Student: The target is the Polymerase beta nucleotidyltransferase domain-containing protein from Candidatus Uhrbacteria.

Target sequence: MELSETQKGKLEQAAKKHGLTLVLLFGSRADGGVHAESDWDVAVQMKGFDWMKYSELTWDIAEALGVPSERLDLSSVDIADPLFLKKISDTSVVLYGDSRAYQGFLLKAFHRYEDYKPFLAQEAQAVGRYVRQYAYAH

Starting binder: MSKLERKIIREFKKLAKEKDPELRSYRLFKIGTLVLQLLEATGKINTKEAKEKAREAVRVLIEEGQEALLKAIKELMS

Folding the sequences together gives this model.
């Protein structure tokens, strides 16, 4: 995805206003599975997260991208769980931020996922037991 | 149920399990933002002024307490 010069300028203004070090597009719009009704999945990395301004940030980014705000799904990589970080890292493209910040994010996502990996098998076994119990009851 | 409504319910479930006060604050503000997006999507707020007023109302509800915001959202979604 290529941003116009106007979009880049507005996004840079939003990033400076909110202290963003990364703005990432991920999910279907990042990997080419796009249609008009798809959400814009955007993740941000922030210096000193300000939760009281979360809605303002959402609207500022939507305006910068020229996207209806109700179609923007904004998330923070600073508080994302390991599986969500992996989803972002697997499909993301950089809309704003330098390559060192992005590589640091990718490394963090990789390590968080590797630490989480043992629990995936445990969760799969629990889900399998749950499904079997429901099938047995019917 | 709409996509936004499913996201709101999902975030409520995360809030119910969250013990860290800072993460609870984040989840409350994220829920508030999803509600504002739902109001936009259903046409209930559609001018810049209406959006600003709605955002401020959500902020005030969060500052008054988690219970006030949760009650308002439950009534909106019922």

Tutor: All structures and binding effects here are predicted from modelled interfaces, not measured.

Student: What comes of editing the binder's lysine 7 to leucine and phenylalanine 29 to lysine?

Tutor: The mutant is predicted to bind worse than the starting design, which remains the incumbent. Lys7 forms salt bridges with target Asp39 and Asp73, and Phe29 rests against target Trp51 and Met52. The mutant has no reliable placement, so its contacts are unknown, and either edit could be responsible.

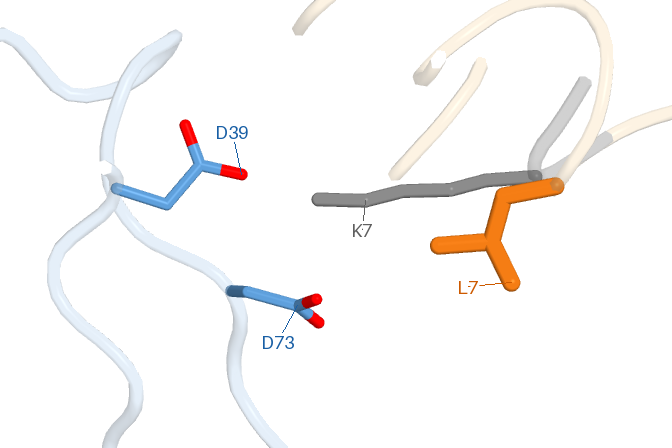
Lysine 7 to leucine, overlaid on the earlier pose, with the old side chain gray, the new one orange, and target Asp39 and Asp73 blue. In every panel, a dashed line is a polar contact in that particular model; some don't hold up in repeat predictions, and the text doesn't count them.

Student: And binder lysine 51 to phenylalanine?

Tutor: Binding is less likely, by the model. Lys51, on the third helix, lies against target Trp59. A rigid ring may fit there less easily than a flexible chain, though the mutant's position is uncertain.

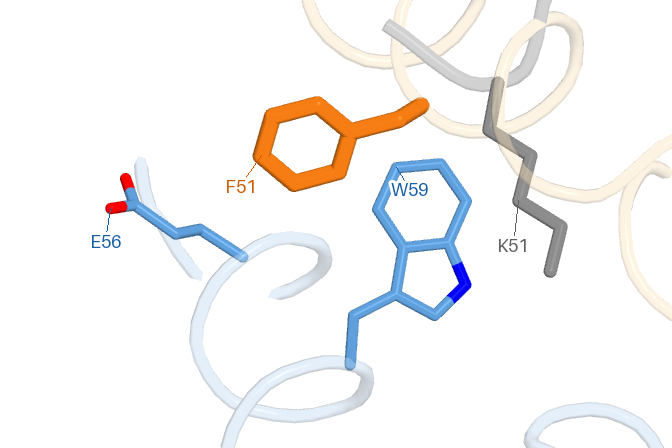
Lysine 51 to phenylalanine, overlaid near target Glu56 and Trp59.

Student: What about tyrosine 26 to glutamate?

Tutor: It is predicted to bind worse. Tyr26, on the second helix, nestles among target Phe49, Trp51, Tyr54 and Ile79. No dependable complex emerges, but a charge probably suits that hydrophobic patch poorly.

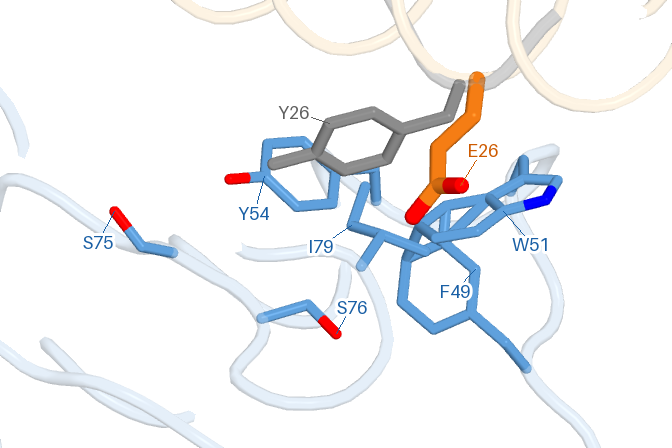
Tyrosine 26 to glutamate, overlaid among target Phe49, Trp51, Tyr54 and Ile79.

Student: Glutamine 37 to tyrosine, with glutamate 40 to aspartate?

Tutor: By the model, this pair is less likely to bind. Gln37 hydrogen-bonds to the target backbone at Ser69 and Leu72, and Glu40 to target Trp59 and Ser69. The new contacts are unresolved; tyrosine may be too bulky, or aspartate too short.

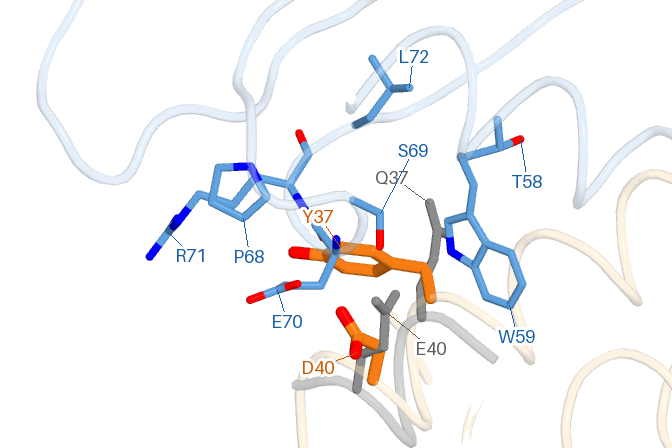
Glutamine 37 to tyrosine and glutamate 40 to aspartate, overlaid near target Trp59, Ser69 and Leu72.

Student: How does lysine 3 to arginine fare?

Tutor: It is predicted to bind better and becomes the incumbent. Arg3, on the first helix, keeps the salt bridge to target Asp39 and also touches target Arg71, despite their like charges. Its broader tip may help. Elsewhere, binder Lys30 gains a hydrogen bond to the backbone of target Leu74, while binder Tyr26 leaves target Phe49.

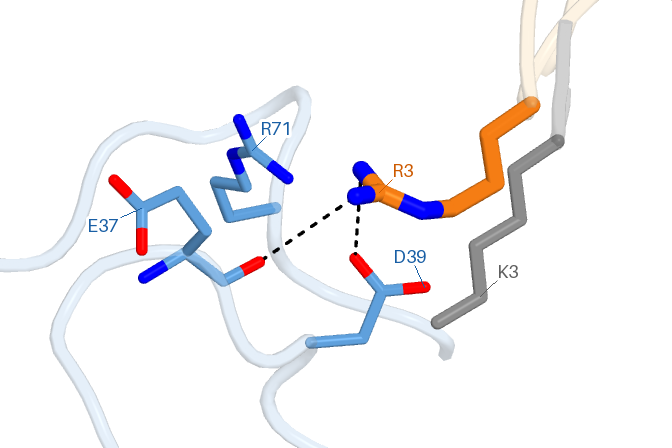
Lysine 3 to arginine, with target Glu37, Asp39 and Arg71.

Student: On that incumbent, glutamate 22 to leucine and phenylalanine 29 to leucine?

Tutor: Predicted binding is far worse. Glu22 only grazes target Trp51, whereas Phe29 leans on it and on target Met52. Losing the ring is a plausible cause, but the edits come together and yield no trustworthy structure.

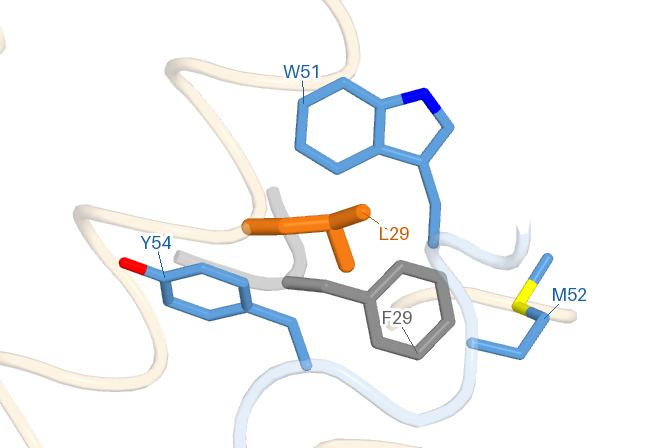
Phenylalanine 29 to leucine, with target Trp51, Met52 and Tyr54.

Student: Glutamine 37 to lysine, plus arginine 55 to lysine?

Tutor: The model makes this mutant much less likely to bind and cannot place it reliably. Gln37's backbone hydrogen bonds are at stake, as is Arg55's packing against target Ser55, Glu56 and Trp59. This mutant cannot separate the two.

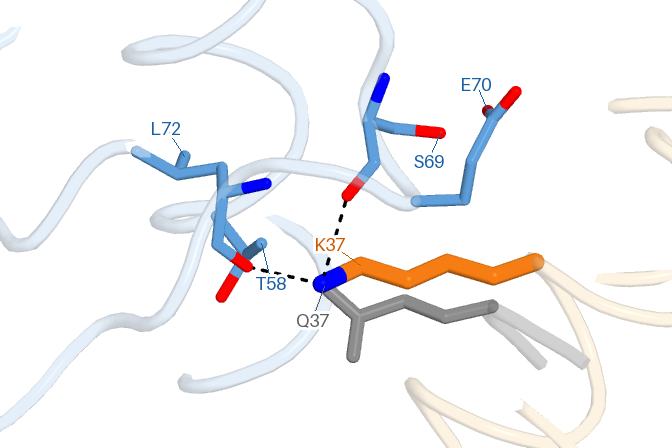
Glutamine 37 to lysine, with target Thr58, Ser69, Glu70 and Leu72.

Student: What of lysine 30 to leucine and alanine 41 to histidine?

Tutor: That mutant is predicted to bind far worse, with no settled pose. Lys30 bridges to target Asp73 and hydrogen-bonds to target Tyr54 and the Leu74 backbone, which leucine's side chain cannot do. Histidine might also crowd target Glu70, where little Ala41 sits.

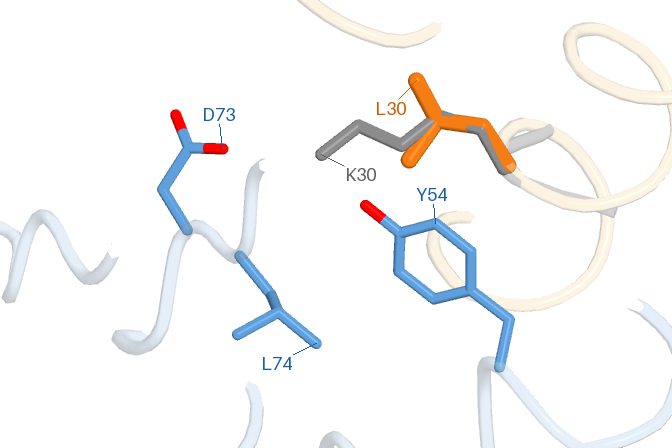
Lysine 30 to leucine, overlaid near target Tyr54, Asp73 and Leu74.

Student: And glutamine 37 to lysine alone?

Tutor: It is far less likely to bind, by the model, so this edit could explain the earlier pair's result. The geometry is uncertain, but glutamine's amide both donates and accepts hydrogen bonds, while lysine only donates. The target backbone at Ser69 and Leu72 may need both.

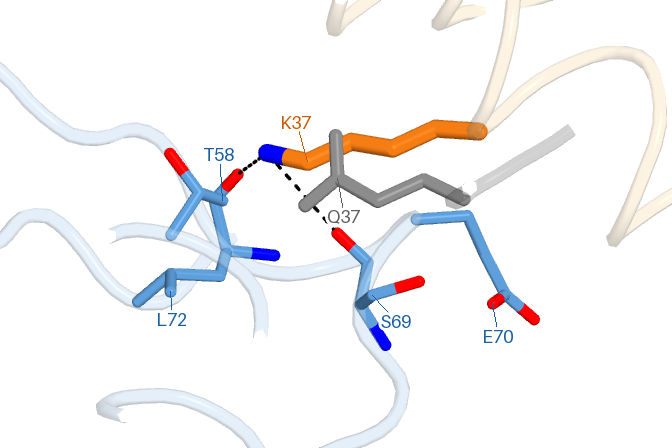
Glutamine 37 to lysine, beside target Ser69, Glu70 and Leu72.

Student: Arginine 3 to lysine, with leucine 23 to tryptophan?

Tutor: The prediction is much worse binding. One edit undoes the earlier gain beside target Asp39; the other enlarges a residue lying against target Ile79. The size of the drop suggests tryptophan adds a cost, though no firm pose shows how.

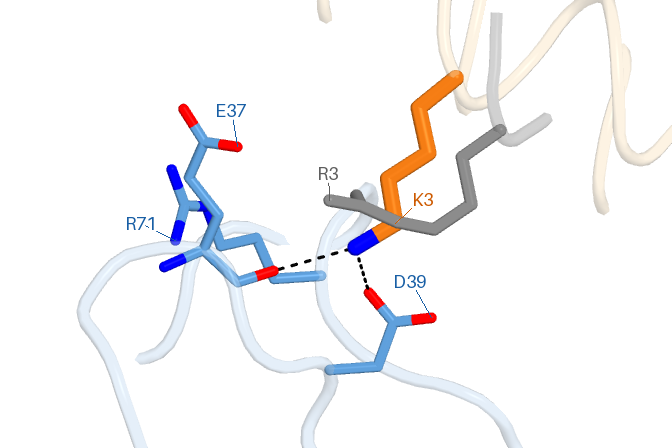
Arginine 3 to lysine, with target Glu37, Asp39 and Arg71.

Student: What does binder leucine 39 to alanine do?

Tutor: It makes binding less likely, by the model, and leaves the placement unclear. Leu39 has no consistent contact with the target, so contacts don't explain this.

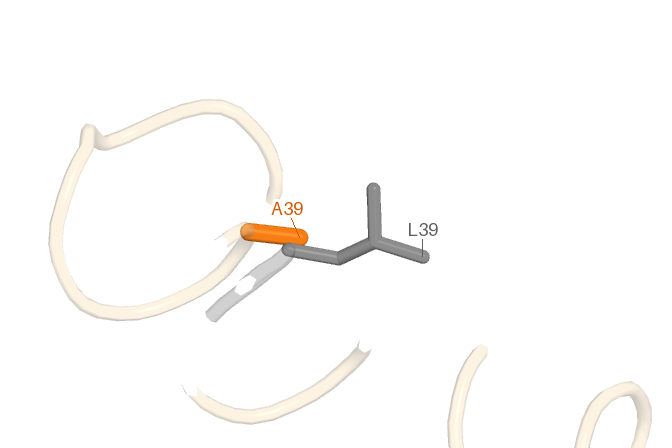
Leucine 39 to alanine, with no target residue near enough to draw.

Student: Binder arginine 59 to glutamate?

Tutor: This mutant is predicted to bind better, so the incumbent now carries Arg3 and Glu59. Arginine rests on target Met52, which glutamate only brushes. Binder Tyr26 regains target Phe49, and binder Arg55 loses target Glu56. These shifts offer no clear explanation.

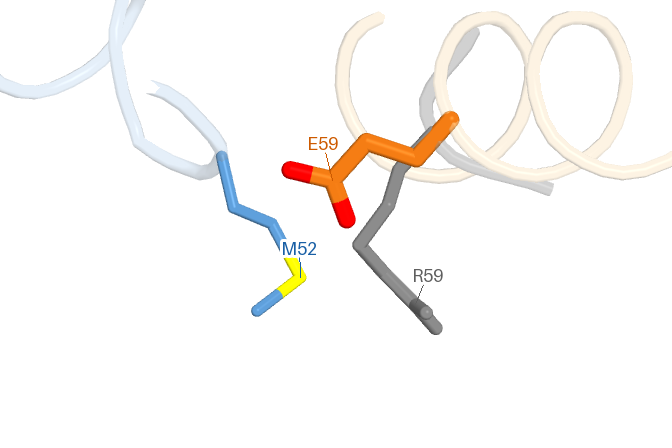
Arginine 59 to glutamate, beside target Met52.

Student: How about glutamate 40 to proline?

Tutor: By the model, binding is far less likely, and no convincing complex forms. Proline cannot replace Glu40's hydrogen bonds to target Trp59 and Ser69 and, lacking a backbone amide hydrogen, may disrupt the second helix.

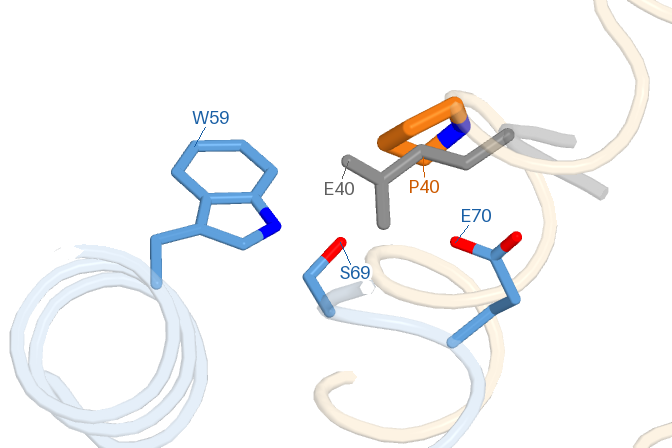
Glutamate 40 to proline, overlaid near target Trp59, Ser69 and Glu70.

Student: Lysine 7 to asparagine?

Tutor: It is predicted to bind far worse. Its contacts are undetermined, but short, neutral asparagine cannot form Lys7's salt bridges with target Asp39 and Asp73. That acidic pair appears to need a positive charge with reach.

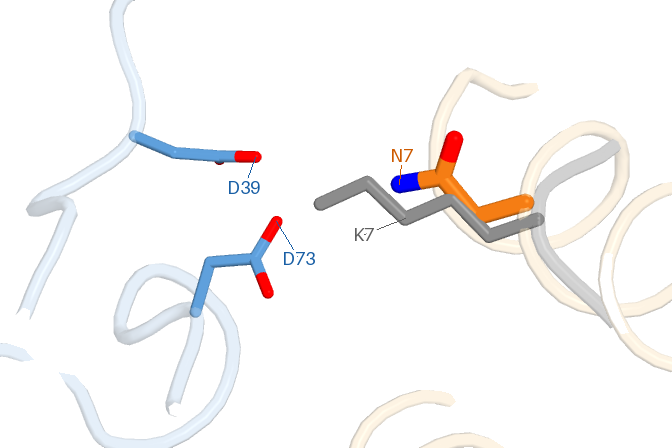
Lysine 7 to asparagine, overlaid near target Asp39 and Asp73.

Student: Threonine 33 to tyrosine, together with leucine 36 to arginine?

Tutor: The model finds this mutant much less likely to bind. Thr33 fits against target Tyr54, Ser55 and Thr58, hydrogen-bonding to the Ser55 backbone, and Leu36 covers target Trp59. Either larger replacement might push the surfaces apart, though their positions are unknown.

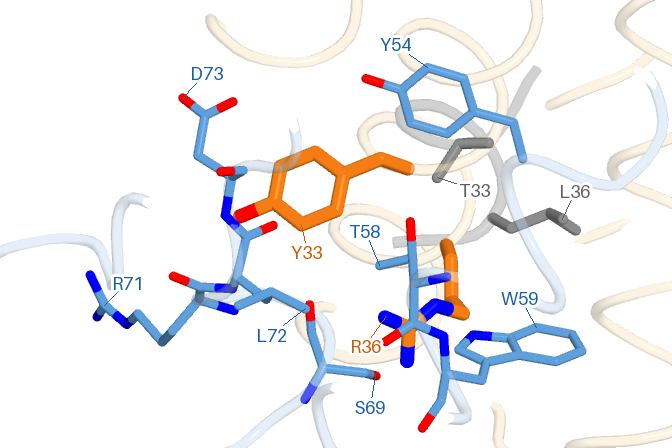
Threonine 33 to tyrosine and leucine 36 to arginine, overlaid near target Tyr54, Thr58 and Trp59.

Student: And arginine 3 to histidine, with alanine 41 to arginine?

Tutor: Much worse binding is predicted. His3 hydrogen-bonds to target Asp39 and Arg71 but loses the salt bridge, and Arg41 only skims target Glu70, where alanine packs. Some contacts appear elsewhere, but the losses include binder Lys7's bridge to target Asp73. Weaker charge pairing may matter, though neither edit is isolated.

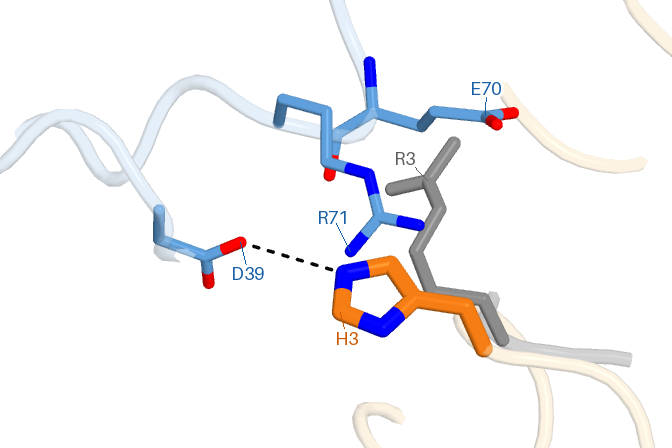
Arginine 3 to histidine, with the old binder overlaid on the new pose near target Asp39, Glu70 and Arg71.

Student: Phenylalanine 29 to isoleucine?

Tutor: This mutant is predicted to bind far worse. Both side chains touch target Trp51, Met52 and Tyr54, though binder Thr33 loses its hydrogen bond to target Ser55. The contacts hardly explain so large a drop; perhaps a flat ring fits better than a branched chain.

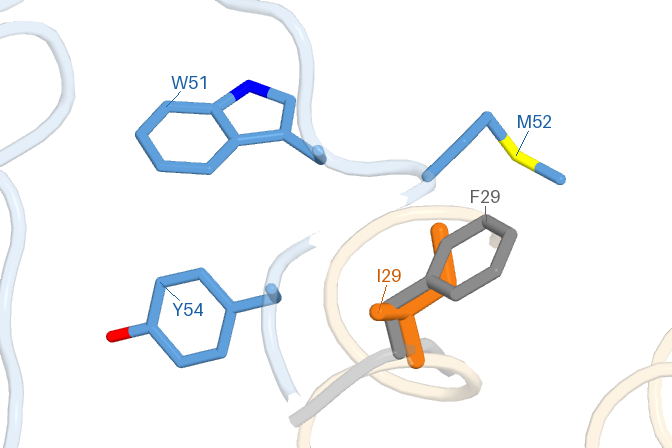
Phenylalanine 29 to isoleucine, with target Trp51, Met52 and Tyr54.

Student: What about serine 25 to isoleucine and arginine 55 to lysine?

Tutor: The mutant is far more likely to bind, by the model, and becomes the incumbent. Ser25 makes no lasting contact, whereas Ile25 lies against target Trp51. Binder position 55 shifts from target Trp59 to Met52. Among other changes, binder Tyr26 gains a hydrogen bond to the target's Ser76 backbone, and binder Thr33 reaches target Trp59. Extra hydrophobic burial may help, but neither edit can be credited alone.

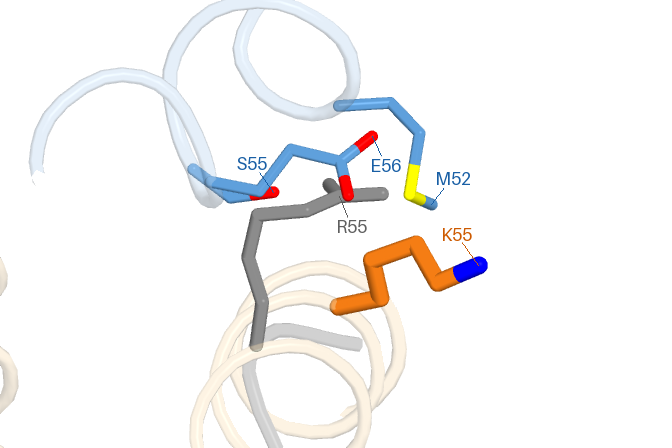
Arginine 55 to lysine, with the old binder overlaid on the new pose near target Met52, Ser55 and Glu56.

Student: Which design is best overall?

Tutor: That incumbent, predicted to bind far better than the start. It carries lysine 3 to arginine, serine 25 to isoleucine, arginine 55 to lysine and arginine 59 to glutamate.

Final sequence: MSRLERKIIREFKKLAKEKDPELRIYRLFKIGTLVLQLLEATGKINTKEAKEKAKEAVEVLIEEGQEALLKAIKELMS

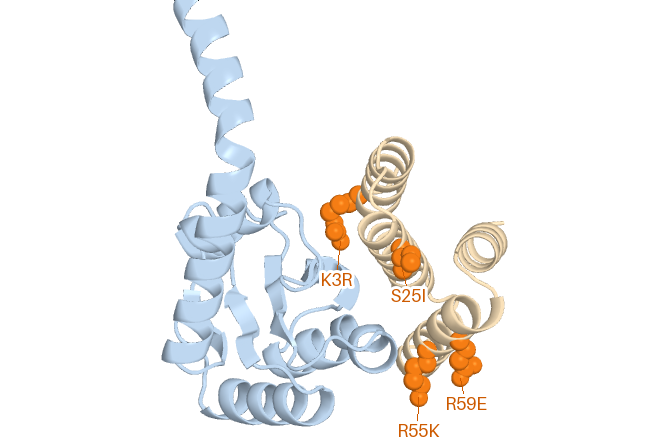
The final complex, with the target pale blue, the binder pale orange and the changed side chains as orange spheres.

Student: What does this target want from a binder?

Tutor: The predictions favor long positive side chains facing target Asp39 and Asp73: arginine at binder position 3 and lysines at 7 and 30. Around target Trp51, Tyr54 and Ile79, they favor the binder's aromatic Tyr26 and Phe29 alongside aliphatic Leu23 and Ile25. Near target Trp59, they favor binder Thr33, Leu36 and Lys51, with Gln37 and Glu40 hydrogen-bonding around target Ser69. Support is less direct for positions 23, 25, 30, 33 and 36, which change only in pairs.

The predictions argue against neutralizing binder position 7, removing the rings at 26 or 29, and trimming Leu39. They also disfavor lysine at 37, proline at 40 and phenylalanine at 51.